Biochemist: The target is CBM11 domain-containing protein, from the Cyanobacteriota/Melainabacteria group.
Target sequence: MKSADGWMKDGNPEQYEIGIDDSTVHNASPSLAIRFNSDDEPAGFAAAFQNLEARKFLDKRLRMTAFVKTEQVDGAGLWMRVDGPNEDQPLAFDNMFTRQIKNTTDWKRYEVVLDIPARATGISYGALLNGKGQVWVADFNFEEVGNDVATTVKKPRKTATRSA
Starting binder sequence: SKNERVIARMEQFWPNFLYFEYTPEEIRKHMKEALSNFFPEDSKELKEVIDNYVEVVKITRKLHDQGYSSKELMKIFKEKIKEFFKK

Here is the predicted structure of the unmutated complex.
Amino acid sequence: MKSADGWMKDGNPEQYEIGIDDSTVHNASPSLAIRFNSDDEPAGFAAAFQNLEARKFLDKRLRMTAFVKTEQVDGAGLWMRVDGPNEDQPLAFDNMFTRQIKNTTDWKRYEVVLDIPARATGISYGALLNGKGQVWVADFNFEEVGNDVATTVKKPRKTATRSA
Amino acid sequence: SKNERVIARMEQFWPNFLYFEYTPEEIRKHMKEALSNFFPEDSKELKEVIDNYVEVVKITRKLHDQGYSSKELMKIFKEKIKEFFKK
Repeated sequence: MKSADGWMKDGNPEQYEIGIDDSTVHNASPSLAIRFNSDDEPAGFAAAFQNLEARKFLDKRLRMTAFVKTEQVDGAGLWMRVDGPNEDQPLAFDNMFTRQIKNTTDWKRYEVVLDIPARATGISYGALLNGKGQVWVADFNFEEVGNDVATTVKKPRKTATRSA
Repeated sequence: SKNERVIARMEQFWPNFLYFEYTPEEIRKHMKEALSNFFPEDSKELKEVIDNYVEVVKITRKLHDQGYSSKELMKIFKEKIKEFFKK
């Protein structure tokens, strides 16, 4: 794999290789790859992500799609997180934990659909790998959609509000 | 080890349950599915692990509602999960 310049790492990436794979492509596009690469048992997961400016999507419903291929994975998925001014309260988050991609699968299109509130300050998106195996992701696409397209996640919990 | 892998899954899923509207029943369902490969199906051990996890989620939710930071809550979460697996 080649260096994944422009992709940041998260989770427990020490046991993983994260890079660009020119030999596993979708529609001739190089793929982002995450591969478990350790003789030890997996002690976590690895994620790769990029930031997207929130300004273009404020008060919109955003559909992210990407194609995903897997080989012998314990669990893989796309993820997207919407942050606001309070670092202790994300505004939206989907890591596909209720619908993880497992085992060996050929290229298939997956989606994450989140609302982007007006107070959003940043969007992060990418892919993750739980446990063993290898995942490839290609052709990230972002599209504004209407309310007839359901979000893929639960609403945020109501937090305690301080009295004025 | 098996415990390390179980703890890793708990840590990965915990932010979803901390920040978003999952009922205890939904949390149990998702954790049963996520942890089933590490325990005998429907075992007493699996039930005890999930029961403890749901309690830790409830505790950390309560502290979050009181204004604890995400950083403070991660530390508390790790301590309580570690205490459970010390036995």
All the structures and binding outcomes we discuss are computed predictions, not laboratory measurements.

Biochemist: Take a mutant with two substitutions in the binder, Phe17→Glu on helix 1 and Ser70→Thr on helix 4. Does it improve complementarity at the interface with the target?

Structural biologist: No, predicted binding worsens. Phe17 packs on the target's Phe97, and Glu17 stays against it, but an acidic side chain is probably a poorer partner for an aromatic ring. Thr70 keeps Ser70's hydrogen bonds to target Asp88 but loses some packing there. The two effects can't be separated. The starting design remains the best design so far.

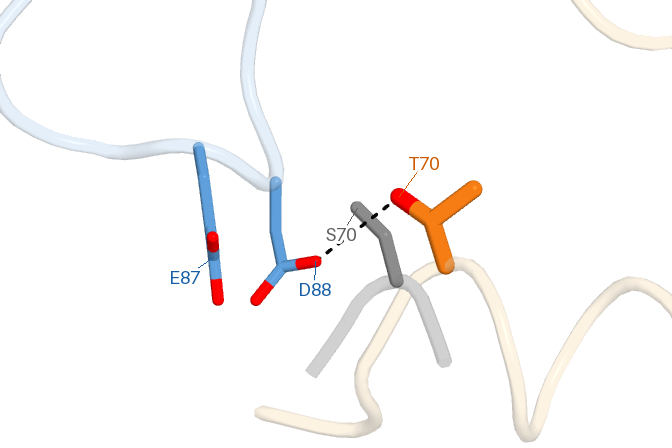
Ser70→Thr in close-up, with the old side chain gray, the new one orange, and target residues Glu87 and Asp88 blue. The close-ups each come from a single predicted structure, whose polar contacts are dashed; only those that persist from model to model count as bonds in the text.

Biochemist: Suppose someone swapped in Glu21→Tyr in the loop after helix 1, Glu26→Trp on helix 2 and Ser70→Ala. Would that be an upgrade for binding?

Structural biologist: No, a large predicted downgrade. The model can't place this mutant reliably, so its new contacts can't be read. In the starting design, Glu26 forms a salt bridge with target Lys154, Glu21 packs on Lys155 and Arg157, and Ser70 hydrogen-bonds to Asp88. Losing two acids beside a basic stretch of the target may contribute. The starting design stays in place.

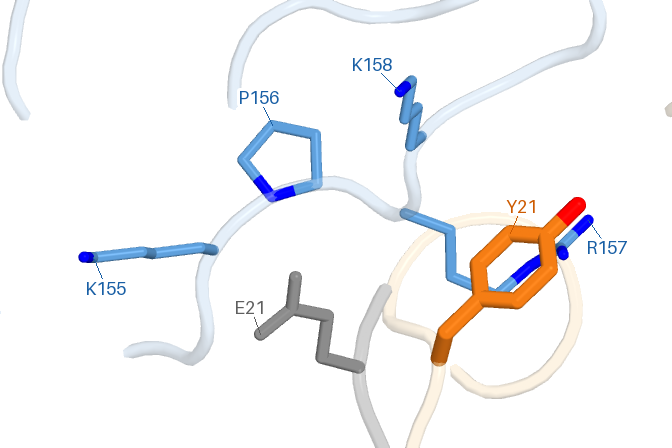
Glu21→Tyr laid onto the earlier design's pose, near target residues Lys155, Pro156, Arg157 and Lys158.

Biochemist: True or false: Asn16→Arg and Tyr19→Arg on helix 1, together with Glu21→Pro in the loop, would boost the binder's affinity for the target.

Structural biologist: False; predicted affinity goes down, by a wide margin. Again the complex has no dependable pose. Before the change, Asn16 hydrogen-bonds to target Asn95 and packs on Phe93 and Phe97, while Tyr19 packs on Gln89 and Pro90. Two added positive charges probably suit those surfaces badly, though the share of each substitution is unknown. The starting design is still the best design so far.

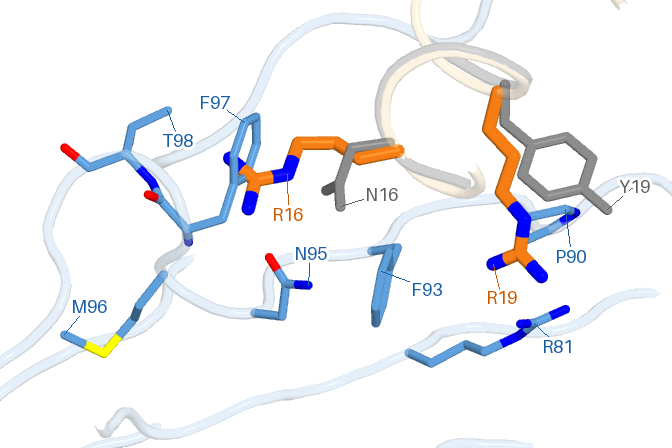
Asn16→Arg and Tyr19→Arg laid onto the earlier design's pose, near target residues including Pro90, Phe93, Asn95 and Phe97.

Biochemist: Next is a single substitution on helix 1, Gln12→Leu. Does it improve complementarity at the interface?

Structural biologist: Yes, predicted binding improves. Gln12 packs on target Phe45 and hydrogen-bonds to Asn130. Leu12 gives up that hydrogen bond but packs on Phe45, Leu128 and Asn130, and its backbone hydrogen-bonds to Asn95. A greasy side chain probably fits better beside Phe45 and Leu128. Leu12 is carried forward in the new best design.

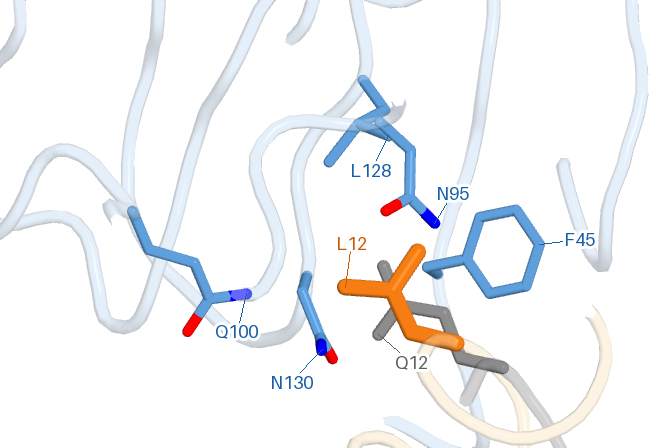
Gln12→Leu in close-up, with target residues Phe45, Asn95, Gln100, Leu128 and Asn130.

Biochemist: Suppose someone swapped in Ala8→Ile, also on helix 1. Would that be an upgrade for binding?

Structural biologist: No, a predicted downgrade. Ala8 packs on target Gly44; the larger Ile8 reaches Pro42 and Ala43 as well. More contact does not bring better predicted binding here, and the contacts don't explain why. Ala8 stays, in the design with Leu12.

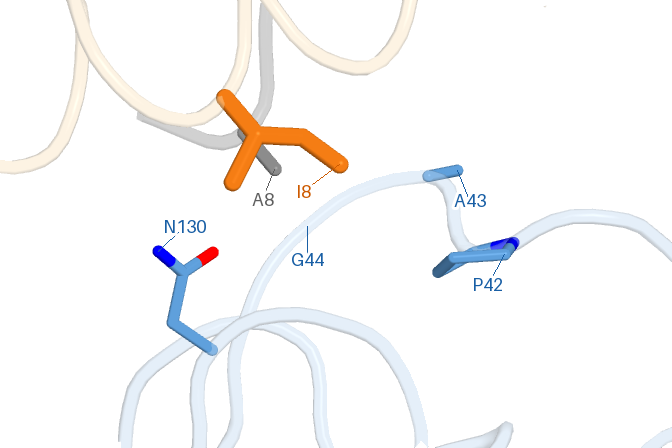
Ala8→Ile in close-up, with target residues Pro42, Ala43, Gly44 and Asn130.

Biochemist: True or false: Phe20→Tyr, in the loop after helix 1, would boost the binder's affinity for the target.

Structural biologist: False; predicted affinity stays about level. Phe20 packs across target Pro90, Ala92, Phe93 and Lys154 to Pro156. Tyr20 keeps Phe93, Lys154 and Pro156, adds Val153, and hydrogen-bonds to the backbone of Phe93. The new polar contact may offset the lost packing. The best design so far keeps Phe20.

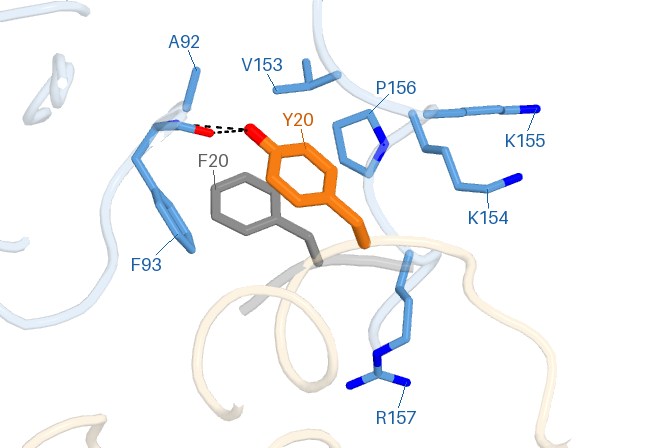
Phe20→Tyr in close-up, with target residues including Phe93, Val153, Lys154 and Pro156.

Biochemist: Now Phe20→Tyr returns alongside two helix 1 substitutions, Arg5→Tyr and Arg9→Leu. Does this mutant improve complementarity?

Structural biologist: Yes, predicted binding improves. Arg5 has a salt bridge with target Asp74 but sits near the like-charged Lys132. Tyr5 instead packs on Pro42 and Gly131 and hydrogen-bonds to Asn130 and the backbone of Gly131. Arg9 gives up a hydrogen bond to Asp74's backbone, and Leu9 packs on Asn130. Since Phe20→Tyr alone is about neutral, the gain probably involves position 5, position 9 or both. All three substitutions are carried forward with Leu12.

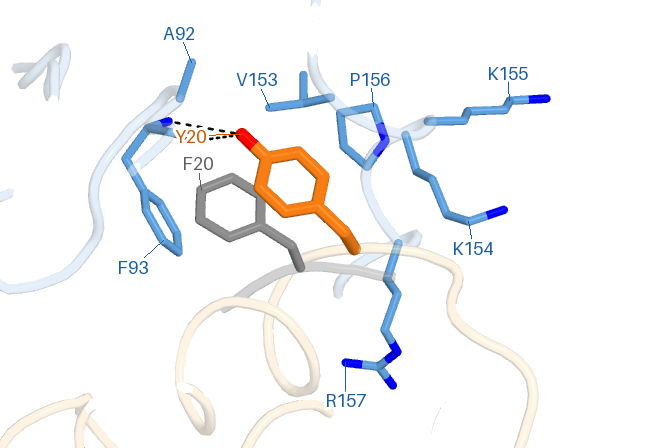
Phe20→Tyr in close-up within this mutant, with target residues including Phe93, Val153, Lys154 and Pro156.

Biochemist: Suppose someone swapped in Glu4→Leu on helix 1, plus Tyr20→Trp and Tyr22→Asp in the loop. Would that be an upgrade?

Structural biologist: No, a large predicted downgrade, with no trustworthy placement on the target. In the best design so far, Glu4 packs on target Ala43, Tyr20 hydrogen-bonds to Phe93's backbone, and Tyr22 packs on Phe97, Thr98 and Lys154. Asp22 would replace an aromatic side chain with a small charged one, a likely handicap beside Phe97, but the three changes can't be untangled. None is kept.

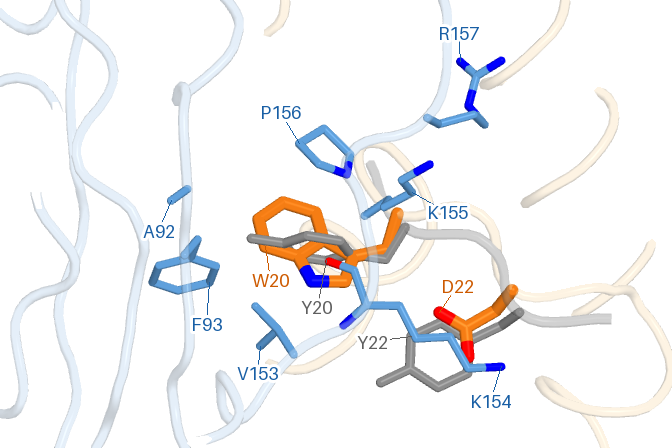
Tyr20→Trp and Tyr22→Asp in close-up, with target residues including Phe93, Lys154 and Pro156.

Biochemist: True or false: Ser1→Arg at the start of the chain, Tyr19→Ser on helix 1 and Glu33→Phe on helix 2 would together boost affinity.

Structural biologist: False; predicted affinity goes down. Ser19 keeps the backbone pairing with target Arg157 and the packing on Phe93, but loses Pro90, probably because it is so much smaller than tyrosine. Phe33 gains packing on Gln100 and Lys102, which doesn't rescue the mutant. Position 1 has little contact either way. The best design so far is unchanged.

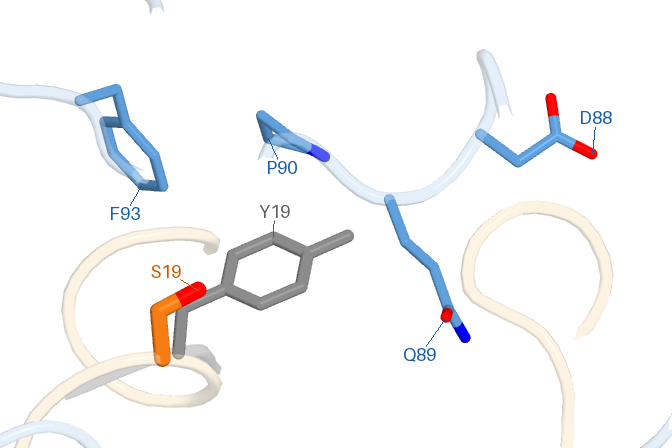
Tyr19→Ser in close-up, with target residues Asp88, Gln89, Pro90 and Phe93.

Biochemist: Does a mutant with Tyr20→Asn in the loop, Glu33→Gln on helix 2 and Ser69→His just before helix 4 improve complementarity?

Structural biologist: No, predicted binding worsens. Tyr20 packs on target Phe93, Val153, Lys154 and Pro156, whereas Asn20 packs only on Lys154 and loses the hydrogen bond to Phe93's backbone. The smaller, non-aromatic side chain probably covers too little. His69 gains packing on Asp88, and Gln33 has no lasting contact. Tyr20 stays.

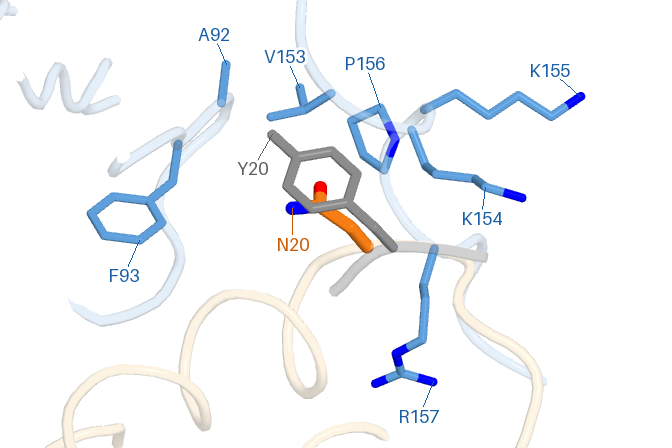
Tyr20→Asn in close-up, with target residues including Phe93, Val153, Lys154 and Pro156.

Biochemist: Suppose someone swapped in Arg28→Lys on helix 2. Would that be an upgrade for binding?

Structural biologist: No, more of a wash in the predictions. Neither side chain holds a steady contact with the target, and both carry a positive charge, so little change is expected. The best design so far keeps Arg28.

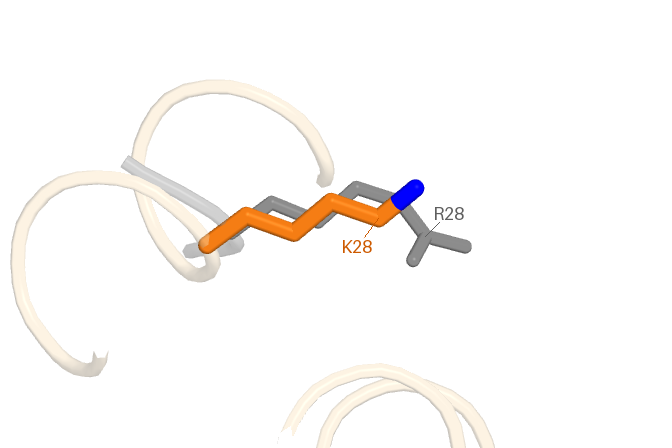
Arg28→Lys in close-up, with no target residue close enough to be drawn.

Biochemist: True or false: Tyr20→Glu in the loop with Ser70→Asn on helix 4 would boost the binder's affinity.

Structural biologist: False; predicted affinity goes down sharply. Glu20 merely grazes the surface Tyr20 covers, and no salt bridge forms with target Lys154 or Lys155. A charged side chain is probably a poor replacement for an aromatic one against Phe93 and Pro156. Asn70 keeps the hydrogen bond to Asp88's backbone and adds packing, so position 20 is the likelier culprit, though not proven. Neither substitution is kept.

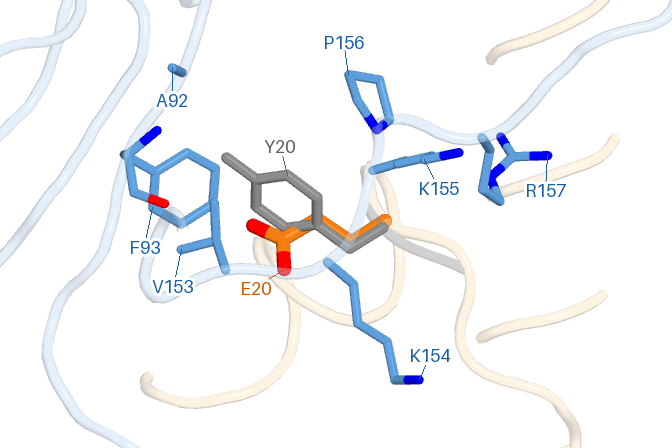
Tyr20→Glu in close-up, with target residues including Phe93, Lys154, Lys155 and Pro156.

Biochemist: Does combining Tyr5→Lys on helix 1 with Asp65→Ala on helix 3 improve complementarity?

Structural biologist: No, predicted binding worsens. Lys5 gains a salt bridge with target Glu41 but loses Tyr5's hydrogen bonds to Asn130 and Gly131. Ala65 has no charge, so Asp65's salt bridge with target Arg157 disappears. Either loss could matter. Tyr5 and Asp65 both remain.

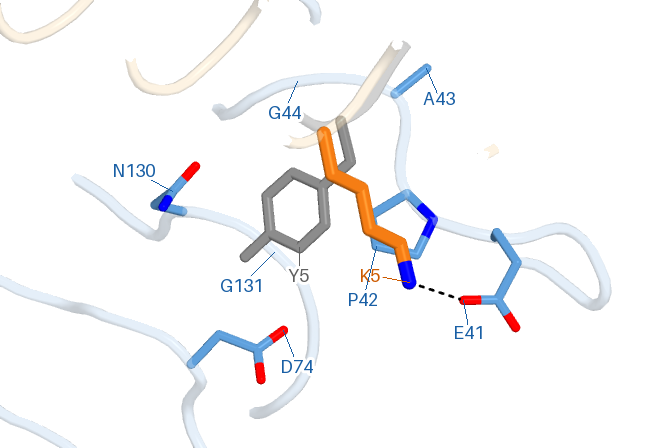
Tyr5→Lys in close-up, with target residues including Glu41, Pro42, Asn130 and Gly131.

Biochemist: Suppose someone swapped in Tyr22→Glu in the first loop, Glu26→Asp on helix 2 and Gly67→Gln in the loop before helix 4. Would that be an upgrade?

Structural biologist: No, a predicted downgrade. Glu22 gains a salt bridge with target Lys154 but loses Tyr22's packing on Phe97 and Thr98, perhaps a poor trade of aromatic surface for charge. Asp26 keeps its salt bridge with Lys154, while position 67 loses a backbone hydrogen bond to Arg162. The effects remain entangled, and the best design so far stands.

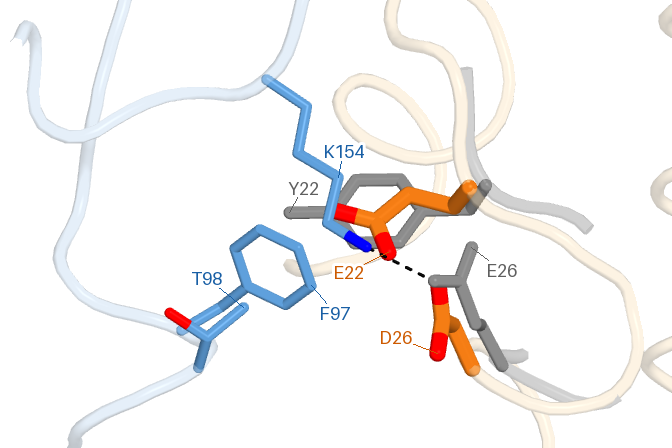
Tyr22→Glu and Glu26→Asp in close-up, with target residues Phe97, Thr98 and Lys154.

Biochemist: True or false: Phe13→Leu and Pro15→Ile, both on helix 1, would boost the binder's affinity for the target.

Structural biologist: True, predicted affinity goes up, and by a large margin. Leu13 still packs on target Phe97, and Ile15 still packs on Phe93. Nearby, Leu9 and Leu12 now reach Phe97 and Tyr19 hydrogen-bonds to Gln89, while Asn16, Phe17 and Tyr22 lose their packing on Phe97. Contacts are rearranged more than added, so they don't explain so large a gain, nor which substitution drives it. Both are carried forward.

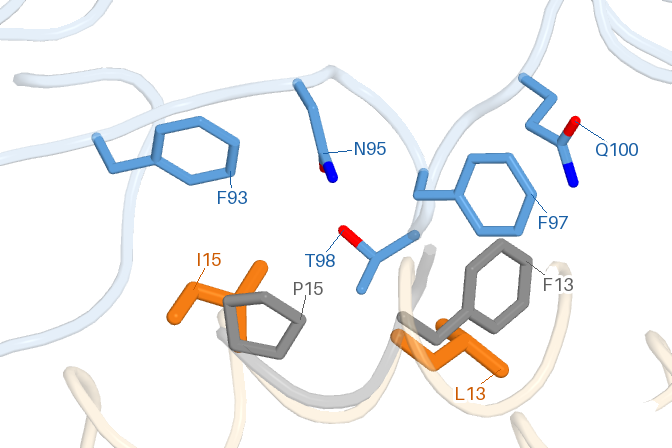
Phe13→Leu and Pro15→Ile in close-up, with target residues including Phe93, Asn95 and Phe97.

Biochemist: Does a mutant with Ala34→Ile and Ser36→Asp on helix 2, plus Ser70→Val on helix 4, improve complementarity?

Structural biologist: No, predicted binding is about unchanged. Ile34 gains packing on target Phe97, and Asp36 touches nothing steadily. Val70 cannot make Ser70's side-chain hydrogen bond to Asp88's backbone, but its own backbone bonds to Asp88 and Gln89, and it packs on Pro90. Gains and losses may cancel. The best design so far keeps its original residues here.

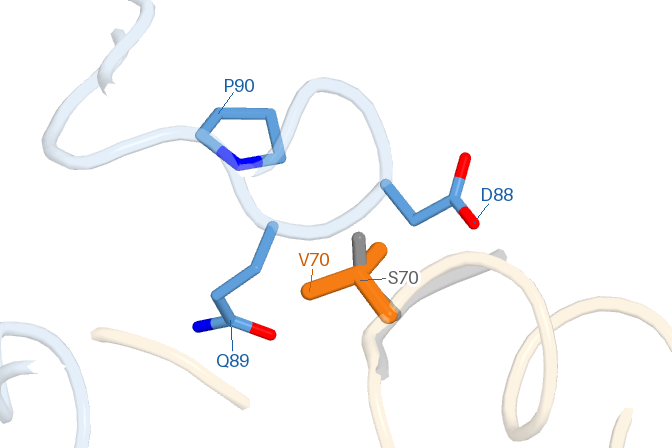
Ser70→Val in close-up, with target residues Asp88, Gln89 and Pro90.

Biochemist: Suppose someone swapped in Tyr19→Phe on helix 1, His64→Val on helix 3 and Ser70→Val. Would that be an upgrade for binding?

Structural biologist: No, a predicted downgrade. Phe19 still packs on target Pro90 but, lacking a hydroxyl, loses the hydrogen bonds to Gln89 and Pro90's backbone. Val64 also loses a hydrogen bond to Gln89, and Lys71 loses its salt bridge with Asp88. Less polar contact probably hurts, but no single substitution can be blamed. None is adopted.

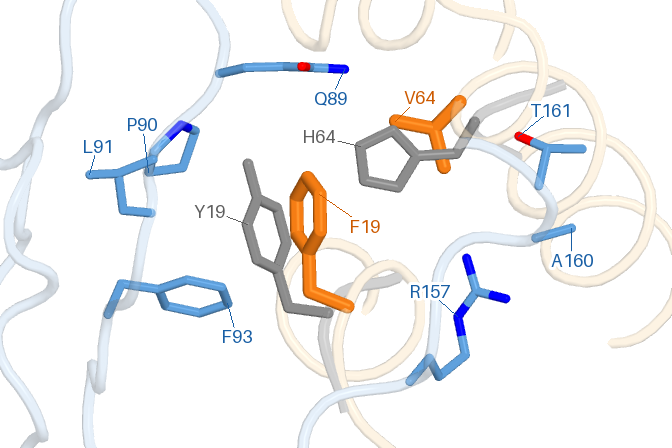
Tyr19→Phe and His64→Val in close-up, with target residues including Gln89, Pro90, Ala160 and Thr161.

Biochemist: Which design is the overall best, then?

Structural biologist: The one carrying Arg5→Tyr, Arg9→Leu, Gln12→Leu, Phe13→Leu, Pro15→Ile and Phe20→Tyr. Its predicted binding is far better than the starting design's.
Final binder sequence: SKNEYVIALMELLWINFLYYEYTPEEIRKHMKEALSNFFPEDSKELKEVIDNYVEVVKITRKLHDQGYSSKELMKIFKEKIKEFFKK

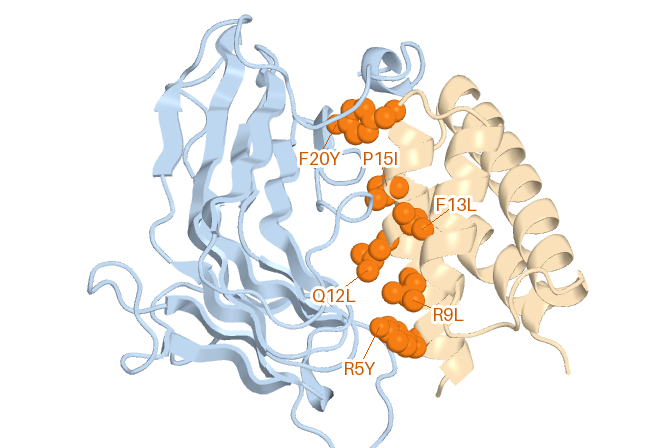
The whole final complex, with the target pale blue, the binder pale orange, and the side chains that differ from the start as orange spheres.

Biochemist: What does this target want from a binder?

Structural biologist: The predictions favor a greasy helix 1 against the target's Phe45, Phe93 and Phe97. Leu12 has the clearest support, because it was tested alone; Leu9, Leu13 and Ile15 came in with other substitutions. Bulk isn't always welcome, since Ala8→Ile alone is predicted to weaken binding.

Biochemist: And the more polar positions?

Structural biologist: Tyrosine looks useful at positions 5 and 19, where it combines packing with hydrogen bonds. Position 20 accepts Phe or Tyr about equally, while mutants with Trp, Asn or Glu there do worse. Tyr22 also seems worth keeping, as both mutants with an acid there lose ground. Acids suit positions 26 and 65, facing target Lys154 and Arg157. Position 70 looks more tolerant, and Arg28 to Lys makes little difference.

Biochemist: What should a designer avoid?

Structural biologist: The predictions argue against putting charge where an aromatic side chain covers Phe93, Pro90 or Phe97, and against trading Tyr19 or Tyr20 for something small. Most of those warnings come from mutants with several substitutions, so they are leads to test one at a time.